Student: A glutamate stands out on this target, a NUDIX domain-containing protein from Devosiaceae, because it lies among the greasy side chains of a sheet. Here is the target: MISVDMAGGRFNFRVAGIAVRAGHVLVHRAHWDSHWSLPGGRIELGEESAVALAREIEEELGVTAQVGSLRFVMENFFVDRGRRFHEIGFYYDVTLPDRFPFREDGGVCHFCEDGDARLEFKWVPMASASLDAINFQPARLRGRMGELGAPVHIAHDERAS

And here is the starting minibinder: MKKKVIQPIPYEEGKDITVQVFTDKGKRFLYIIVLLEENLYLVIVVNLDNGEVFMTFADTFEEAEEEAEEYILSQ

Modelled complex:
Amino acid sequence: MISVDMAGGRFNFRVAGIAVRAGHVLVHRAHWDSHWSLPGGRIELGEESAVALAREIEEELGVTAQVGSLRFVMENFFVDRGRRFHEIGFYYDVTLPDRFPFREDGGVCHFCEDGDARLEFKWVPMASASLDAINFQPARLRGRMGELGAPVHIAHDERAS
Amino acid sequence: MKKKVIQPIPYEEGKDITVQVFTDKGKRFLYIIVLLEENLYLVIVVNLDNGEVFMTFADTFEEAEEEAEEYILSQ
Repeated sequence: MISVDMAGGRFNFRVAGIAVRAGHVLVHRAHWDSHWSLPGGRIELGEESAVALAREIEEELGVTAQVGSLRFVMENFFVDRGRRFHEIGFYYDVTLPDRFPFREDGGVCHFCEDGDARLEFKWVPMASASLDAINFQPARLRGRMGELGAPVHIAHDERAS
Repeated sequence: MKKKVIQPIPYEEGKDITVQVFTDKGKRFLYIIVLLEENLYLVIVVNLDNGEVFMTFADTFEEAEEEAEEYILSQ
């Protein structure tokens, strides 16, 4: 896992998948969280980022996904519990097998146990208003996950204004 | 288009991250160099035109820069 201490804080490197079906994106959260995010995880040392994403998706969803194009490279600067973080996130298109459940009604379609956490998964319309309503993170991707083309680099500073 | 350099954490003794946007022959690249631990740097180069990712390791910052530049120039 690439998560290390640095002189100015802590560095994280993670991957996440944008899985789209019928104008909806797959999101997840731990059942105690107040926000939803994209399925994914951290990269292991010596592991290619697309391989890491495929591994995390298989672990969480129980399916083999096709990892497609890199869509976003996000730098996120934040403070958590008094510690500064610089996070690099790679966001890839992901295609899930047809057998993975889809629910247009917004109900939870899948669960995964992760230590003490129970992860919930659901499909949400990709529109900004729908993503705002569920407090989707990262906020800078709301309304942009349907965009096509070359990857976009985003630097987002969440530290106090 | 001018080069855009992003240096969120300057180099200090033994710990740093470098992020730069670099243009060569009209092609745009994002390169990231991260000191993971003593004598181990992670080098990441993203082609911002097509999304291809190159990743490698280097023992020193100079070697990390050389790896990134060699990849970019080979494209």

How do they meet?

Tutor: Every structure and binding outcome here comes from computer models, not measurement. The binder's Val19 lies against that glutamate, the target's Glu75. Around it, hydrophobic side chains on the binder's strands cover the target's Phe11, Phe13, Val73, Ile88 and Phe90.

Student: The first step gives the binder leucine in place of Ile9, tyrosine in place of Ile44 and leucine in place of Gly51. Is it predicted to bind more strongly?

Tutor: No, far more weakly, with no reliable placement on the target. Ile44 sits against the target's Phe13 and Phe90, and Gly51 skims its Leu70 and Pro151. Larger side chains may crowd either spot, while Ile9 has no lasting contact to lose.

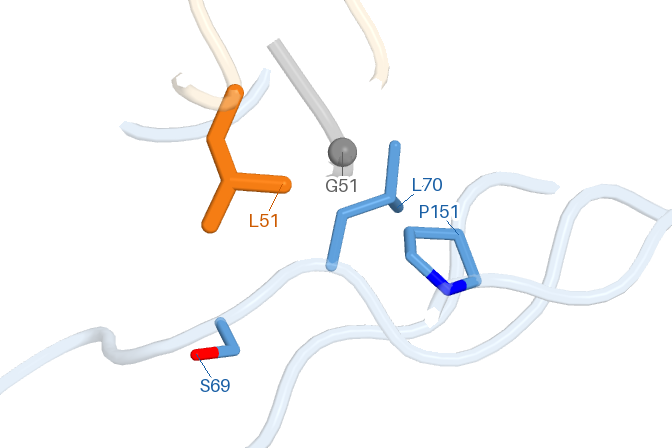
Leucine in place of Gly51 near the target's Ser69, Leu70 and Pro151, with the old residue gray, the new one orange and target residues blue. Here and below, any dashes link polar atoms that lie close in one sampled model; only those that persist from model to model count as bonds in the text.

Student: Give a verdict on asparagine in place of both Leu36 and Val46, with alanine in place of Leu48.

Tutor: Much looser, in the prediction, and the binding position becomes uncertain. Leu36 covers the target's Val4, and Val46 its Val73 and Phe90. Asparagine probably suits such oily partners poorly, though shortening Leu48 could also contribute.

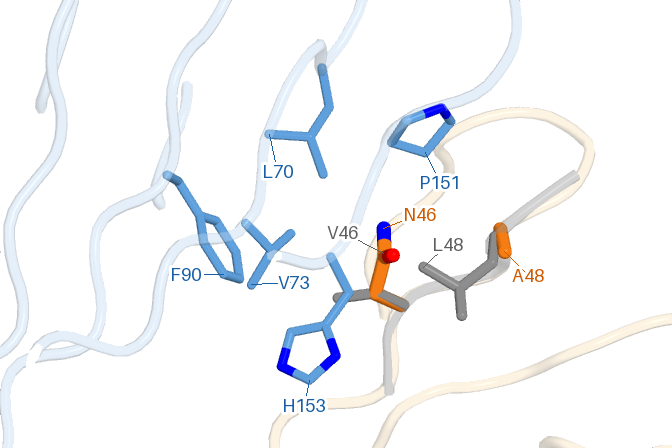
Asparagine in place of Val46 and alanine in place of Leu48, overlaid on the earlier pose near the target's Leu70, Val73, Phe90, Pro151 and His153.

Student: Tighter or looser after lysine in place of Asp16 and asparagine in place of Ile17?

Tutor: Looser, as modelled. Ile17 rests on the target's Met6, Phe11 and His86, and Asp16 grazes Met6. Neither replacement holds a contact. The binder shifts, bringing its Leu36 and Leu42 onto the target's Phe11, apparently without making up the loss.

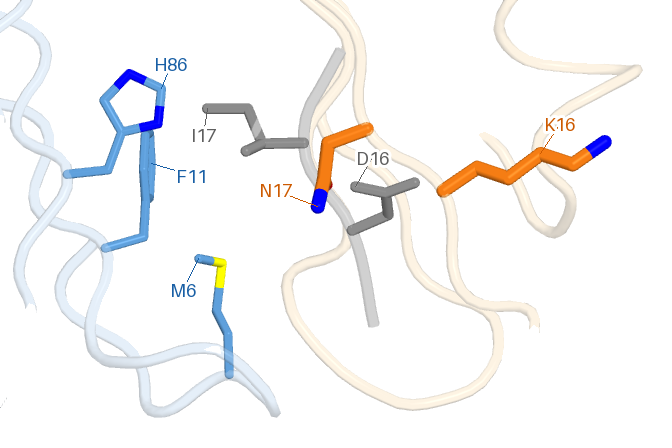
Asparagine in place of Ile17 and lysine in place of Asp16, with the target's Met6, Phe11 and His86.

Student: Is a variant with lysine in place of Leu48 and alanine in place of Gly51 expected to bind more strongly?

Tutor: No, it is expected to bind far more weakly, and finds no convincing fit. Both original residues only brush the target around Pro151, so contacts explain little. Perhaps they help shape the binder's own loop and the adjoining strand.

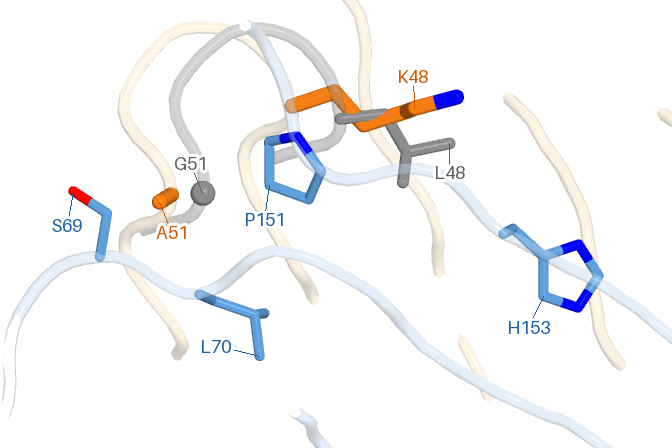
Alanine in place of Gly51 and lysine in place of Leu48, with the target's Ser69, Leu70, Pro151 and His153.

Student: Your verdict on glutamate in place of Phe22 and phenylalanine in place of Leu42?

Tutor: Much tighter, by prediction, making this the best design so far. Leu42 only grazes the target's Ile2 and Phe13, whereas the new ring lies against both and against Phe11. The binder also shifts: its Thr18 hydrogen-bonds to the target's Glu75, its Ile6 meets the target's His153, and its Ile17 loses its contacts. Fuller coverage of the aromatic patch plausibly helps, but Glu22, though it makes no lasting contact, may share the credit.

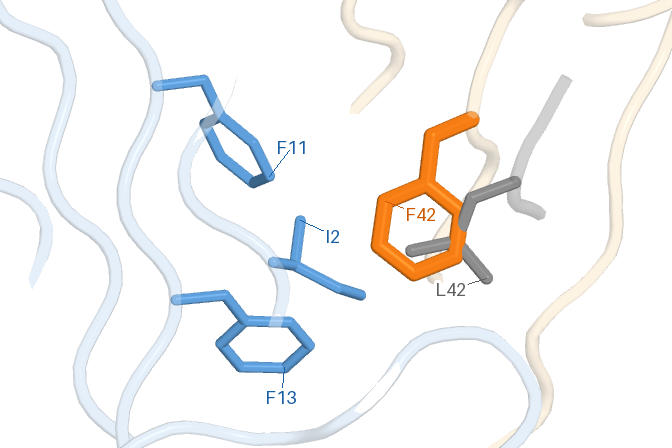
Phenylalanine in place of Leu42, with the target's Ile2, Phe11 and Phe13.

Student: Carrying both forward, is it tighter or looser with aspartate in place of Val34 and methionine in place of Gly51?

Tutor: The model says far looser, with no dependable arrangement. Val34 lies on the target's Phe11, where burying a charge would probably be costly. Replacing Gly51 again accompanies a steep drop, so either change could be responsible.

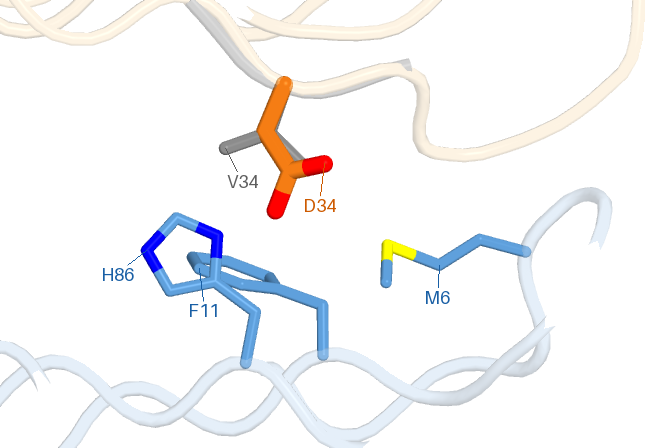
Aspartate in place of Val34, overlaid on the earlier pose near the target's Met6, Phe11 and His86.

Student: Do proline in place of Glu13 and glutamate in place of Arg28 strengthen predicted binding?

Tutor: No, it appears comparable, so neither is kept. Glu13 loses a faint touch on the target's Ala7 and Arg84, and Arg28 one on its Ala150. The binder's Gln20 also drops a hydrogen bond to the target's His153. These contacts seem to carry little weight.

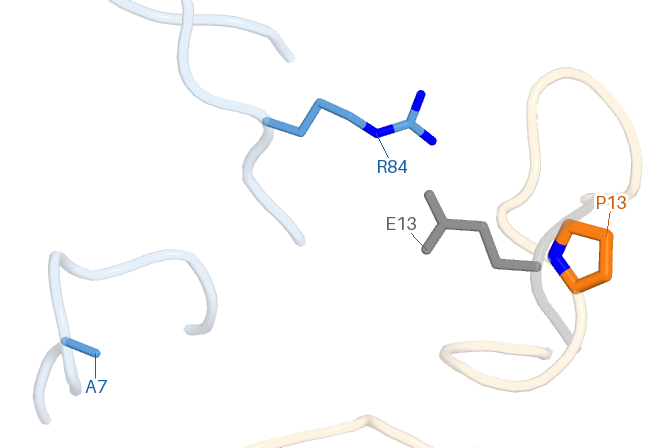
Proline in place of Glu13, with the target's Ala7 and Arg84.

Student: Give a verdict on lysine in place of both Pro8 and Thr18.

Tutor: Much looser, the prediction says. Lys18 forms a salt bridge with the target's Glu75 and reaches its His153, but Thr18's hydrogen bond and close fit are gone. So are three contacts: binder Pro8 with target Phe77, binder Ile6 with target His153, and binder Leu30 with target Val73. A new salt bridge may not repay disturbed packing around it.

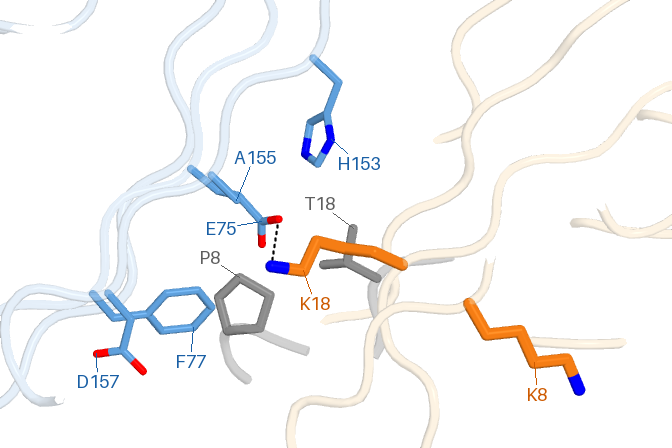
Lysine in place of Thr18 and Pro8, with the target's Glu75, Phe77, His153, Ala155 and Asp157.

Student: Tighter or looser after isoleucine in place of Leu36, leucine in place of Ile44 and proline in place of Leu48?

Tutor: Far looser in the model, which cannot place the binder with confidence. Leu36 covers the target's Val4 and Phe11, and Ile44 its Phe13. Those swaps stay hydrophobic but alter the branching, while proline restricts the loop's backbone. Any of them might spoil the fit.

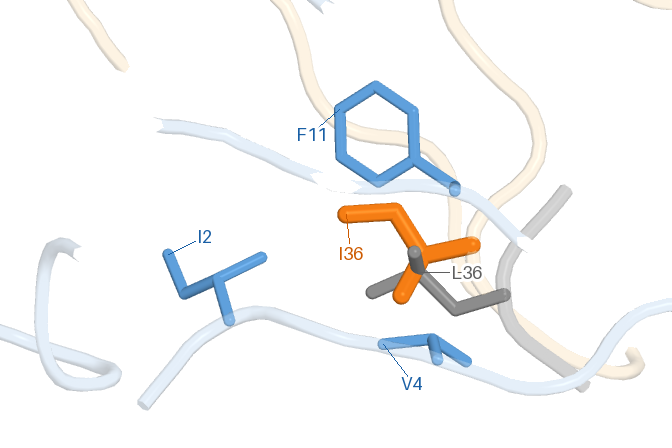
Isoleucine in place of Leu36, with the target's Ile2, Val4 and Phe11.

Student: Is binding predicted to be stronger with lysine in place of Arg28 and arginine in place of Leu30?

Tutor: No, far weaker, with no settled position. Leu30 nestles against the target's Val73 and His153, an awkward place for a long, charged side chain. Since binder position 28 tolerates even glutamate, Arg30 is the likelier cause.

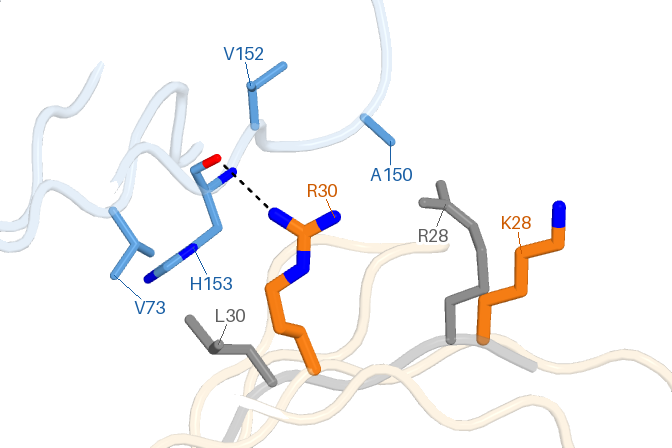
Arginine in place of Leu30 and lysine in place of Arg28, with the target's Val73, Ala150, Val152 and His153.

Student: What is the verdict on threonine in place of Asn50 and isoleucine in place of Val53?

Tutor: About the same predicted binding, so neither is kept. Thr50 brushes the target's Pro151 as asparagine does. Ile53 keeps the target's Phe90 and adds its Leu70. Elsewhere, binder Leu36 gains target Leu45 while binder Phe42 loses target Ile2. There seems to be room for an extra carbon, but no reward.

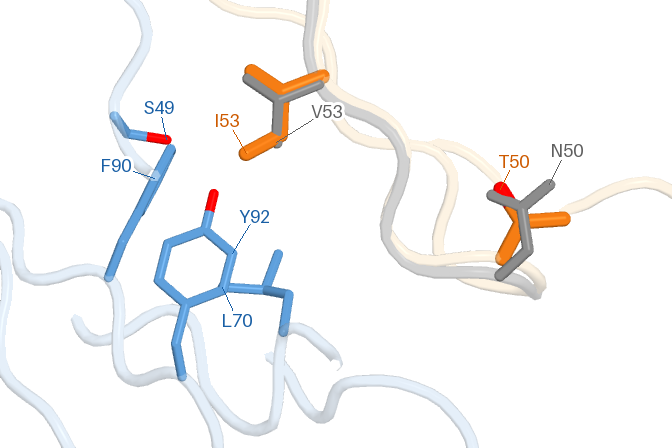
Isoleucine in place of Val53 and threonine in place of Asn50, with the target's Ser49, Leu70, Phe90 and Tyr92.

Student: Tighter or looser with glycine in place of Leu35, threonine in place of Asn50 and glutamine in place of Phe57?

Tutor: Neither, really, as computed, and the best design so far stands. Binder positions 35 and 50 touch the target only lightly, before and after. Gln57 gives up the ring's contact with the target's Leu45, which suggests that contact is dispensable.

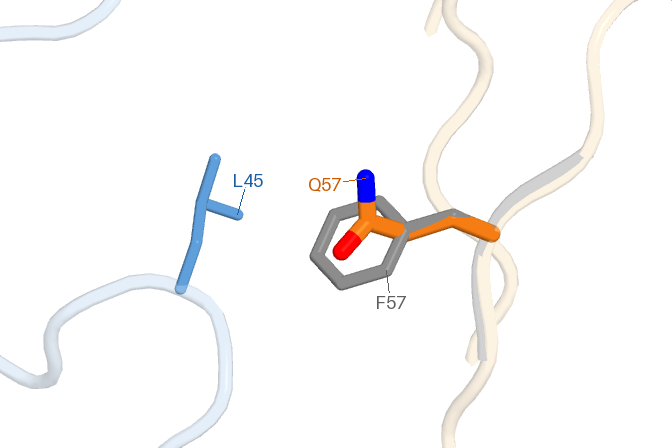
Glutamine in place of Phe57, with the target's Leu45.

Student: Should phenylalanine in place of Ile9, glutamine in place of Phe42 and valine in place of Leu48 bind more strongly?

Tutor: No, the prediction is far weaker. Gln42 loses the ring's hold on the target's Ile2, Phe11 and Phe13, a plausible cause. But binder position 9 also trades the target's Phe77 for its Arg84 and Arg159, and binder Ile6 leaves target His153. Val48 keeps similar light contacts, yet cannot be cleared.

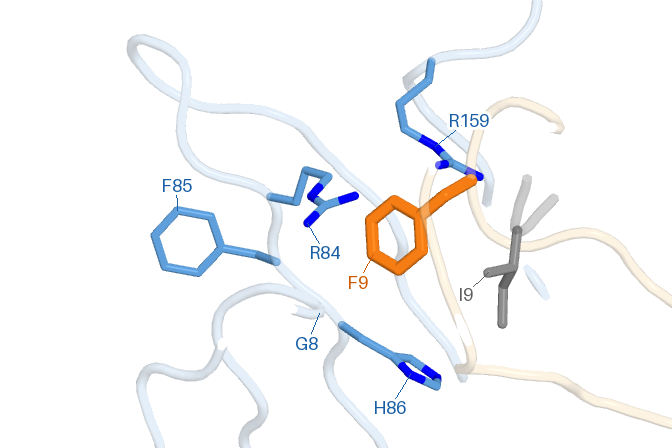
Phenylalanine in place of Ile9, with the old binder overlaid on the new pose near the target's Gly8, Arg84, Phe85, His86 and Arg159.

Student: Give a verdict on threonine in place of Val34 and methionine in place of Val53.

Tutor: Much looser, as modelled, though the contacts hardly show why. Thr34 still meets the target's Phe11, and Met53 keeps its Phe90 while adding its Ser49. A hydroxyl against a ring may be unfavorable, or methionine may be too long where valine and isoleucine fit.

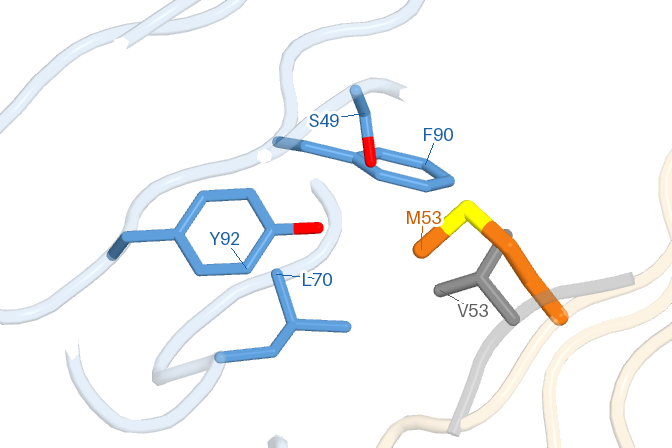
Methionine in place of Val53, with the target's Ser49, Leu70, Phe90 and Tyr92.

Student: Tighter or looser after glutamate in place of Pro8, aspartate in place of Glu13 and lysine in place of Glu37?

Tutor: Tighter, by prediction, and this becomes the best design so far. None of the new side chains holds a target contact, and Pro8's contact with the target's Phe77 disappears, as does binder Phe42's with target Ile2. However, the binder's Gln7 gains a hydrogen bond to the target's Asp157, and its Tyr11 lies against and hydrogen-bonds to the target's Arg10. The benefit looks indirect, perhaps from a resettled first strand, and no single change can claim it.

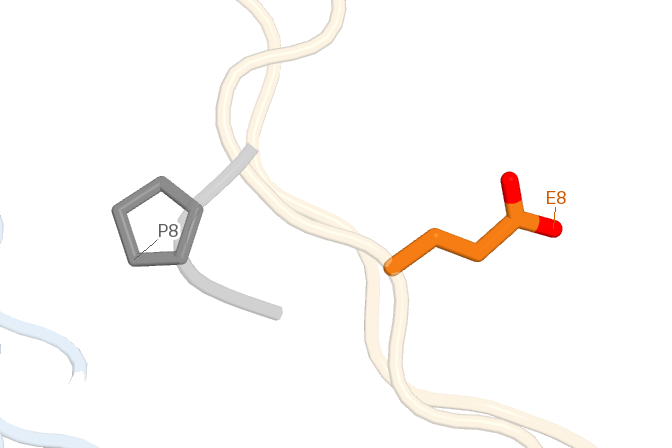
Glutamate in place of Pro8, with the old binder overlaid on the new pose and no target residue close enough to draw.

Student: Building on that, do lysine in place of Gln7, phenylalanine in place of Tyr11 and tyrosine in place of Phe57 strengthen predicted binding?

Tutor: No, it appears comparable, so they are left behind. Lys7 stays on the target's Phe77 and makes a salt bridge with its Asp157. The binder's new Phe11 still lies against the target's Arg10 but cannot hydrogen-bond to it, and Tyr57 only skims the target's Leu45 and Gly46. Gains and losses may cancel.

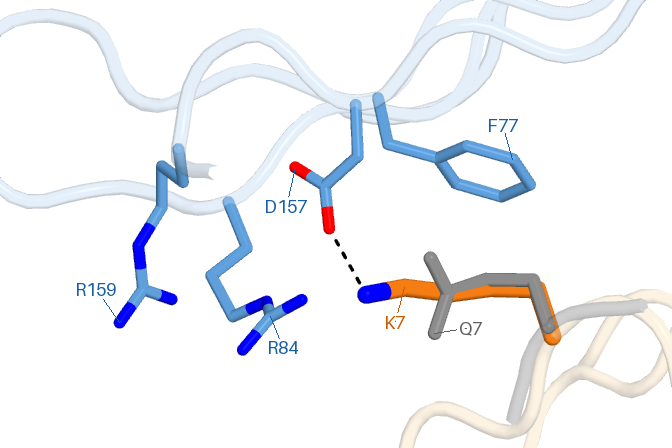
Lysine in place of Gln7, with the target's Phe77, Arg84, Asp157 and Arg159.

Student: Your verdict on glutamate in place of Gln20, valine in place of Ile32 and leucine in place of Phe42?

Tutor: Much the same in the prediction, so these are not kept. Glu20 preserves the hydrogen bond to the target's His153. Val32 sits more lightly on the target's Glu75 and Ile88, as Leu42 does on its Phe11 and Phe13, and binder Asp16 loses a salt bridge to target Arg10. The contacts don't explain the tie, but a ring at binder position 42 seems not to be essential here.

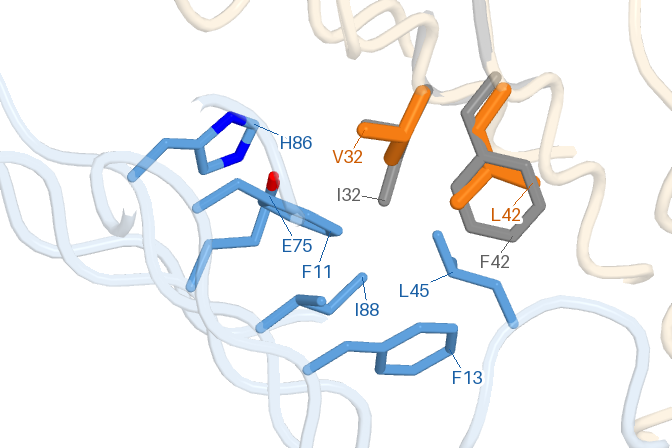
Valine in place of Ile32 and leucine in place of Phe42, with the target's Phe11, Phe13, Leu45, Glu75, His86 and Ile88.

Student: Which design is best overall?

Tutor: The one carrying Glu8, Asp13, Glu22, Lys37 and Phe42, predicted to bind far more strongly than the start: MKKKVIQEIPYEDGKDITVQVETDKGKRFLYIIVLLKENLYFVIVVNLDNGEVFMTFADTFEEAEEEAEEYILSQ

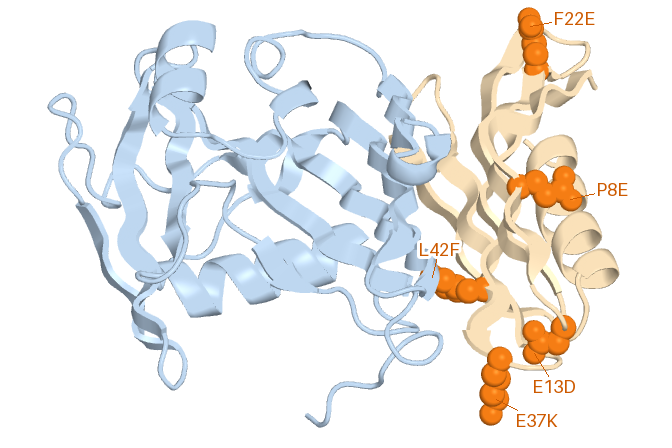
The whole final complex, with the target pale blue, the binder pale orange and side chains that differ from the start as orange spheres.

Student: So what does this target want from a binder?

Tutor: The predictions favor a hydrophobic sheet face. Binder Val34, Leu36, Phe42, Ile44 and Met55 cover the target's Phe11 and Phe13, while binder Leu30, Val46 and Val53 cover its Val73 and Phe90. Leucine can serve at binder position 42, and isoleucine at 53.

Polar partners complete the modelled fit: binder Thr18 for the target's Glu75, Gln7 or lysine for its Asp157, Gln20 or glutamate for its His153, and binder Tyr11 and Asp16 for its Arg10.

The predictions disfavor polar or charged side chains in the hydrophobic face, lysine at binder position 18, and replacing the binder's Ile44, Leu48 or Gly51. Those changes always come with others, so the blame on each remains an inference.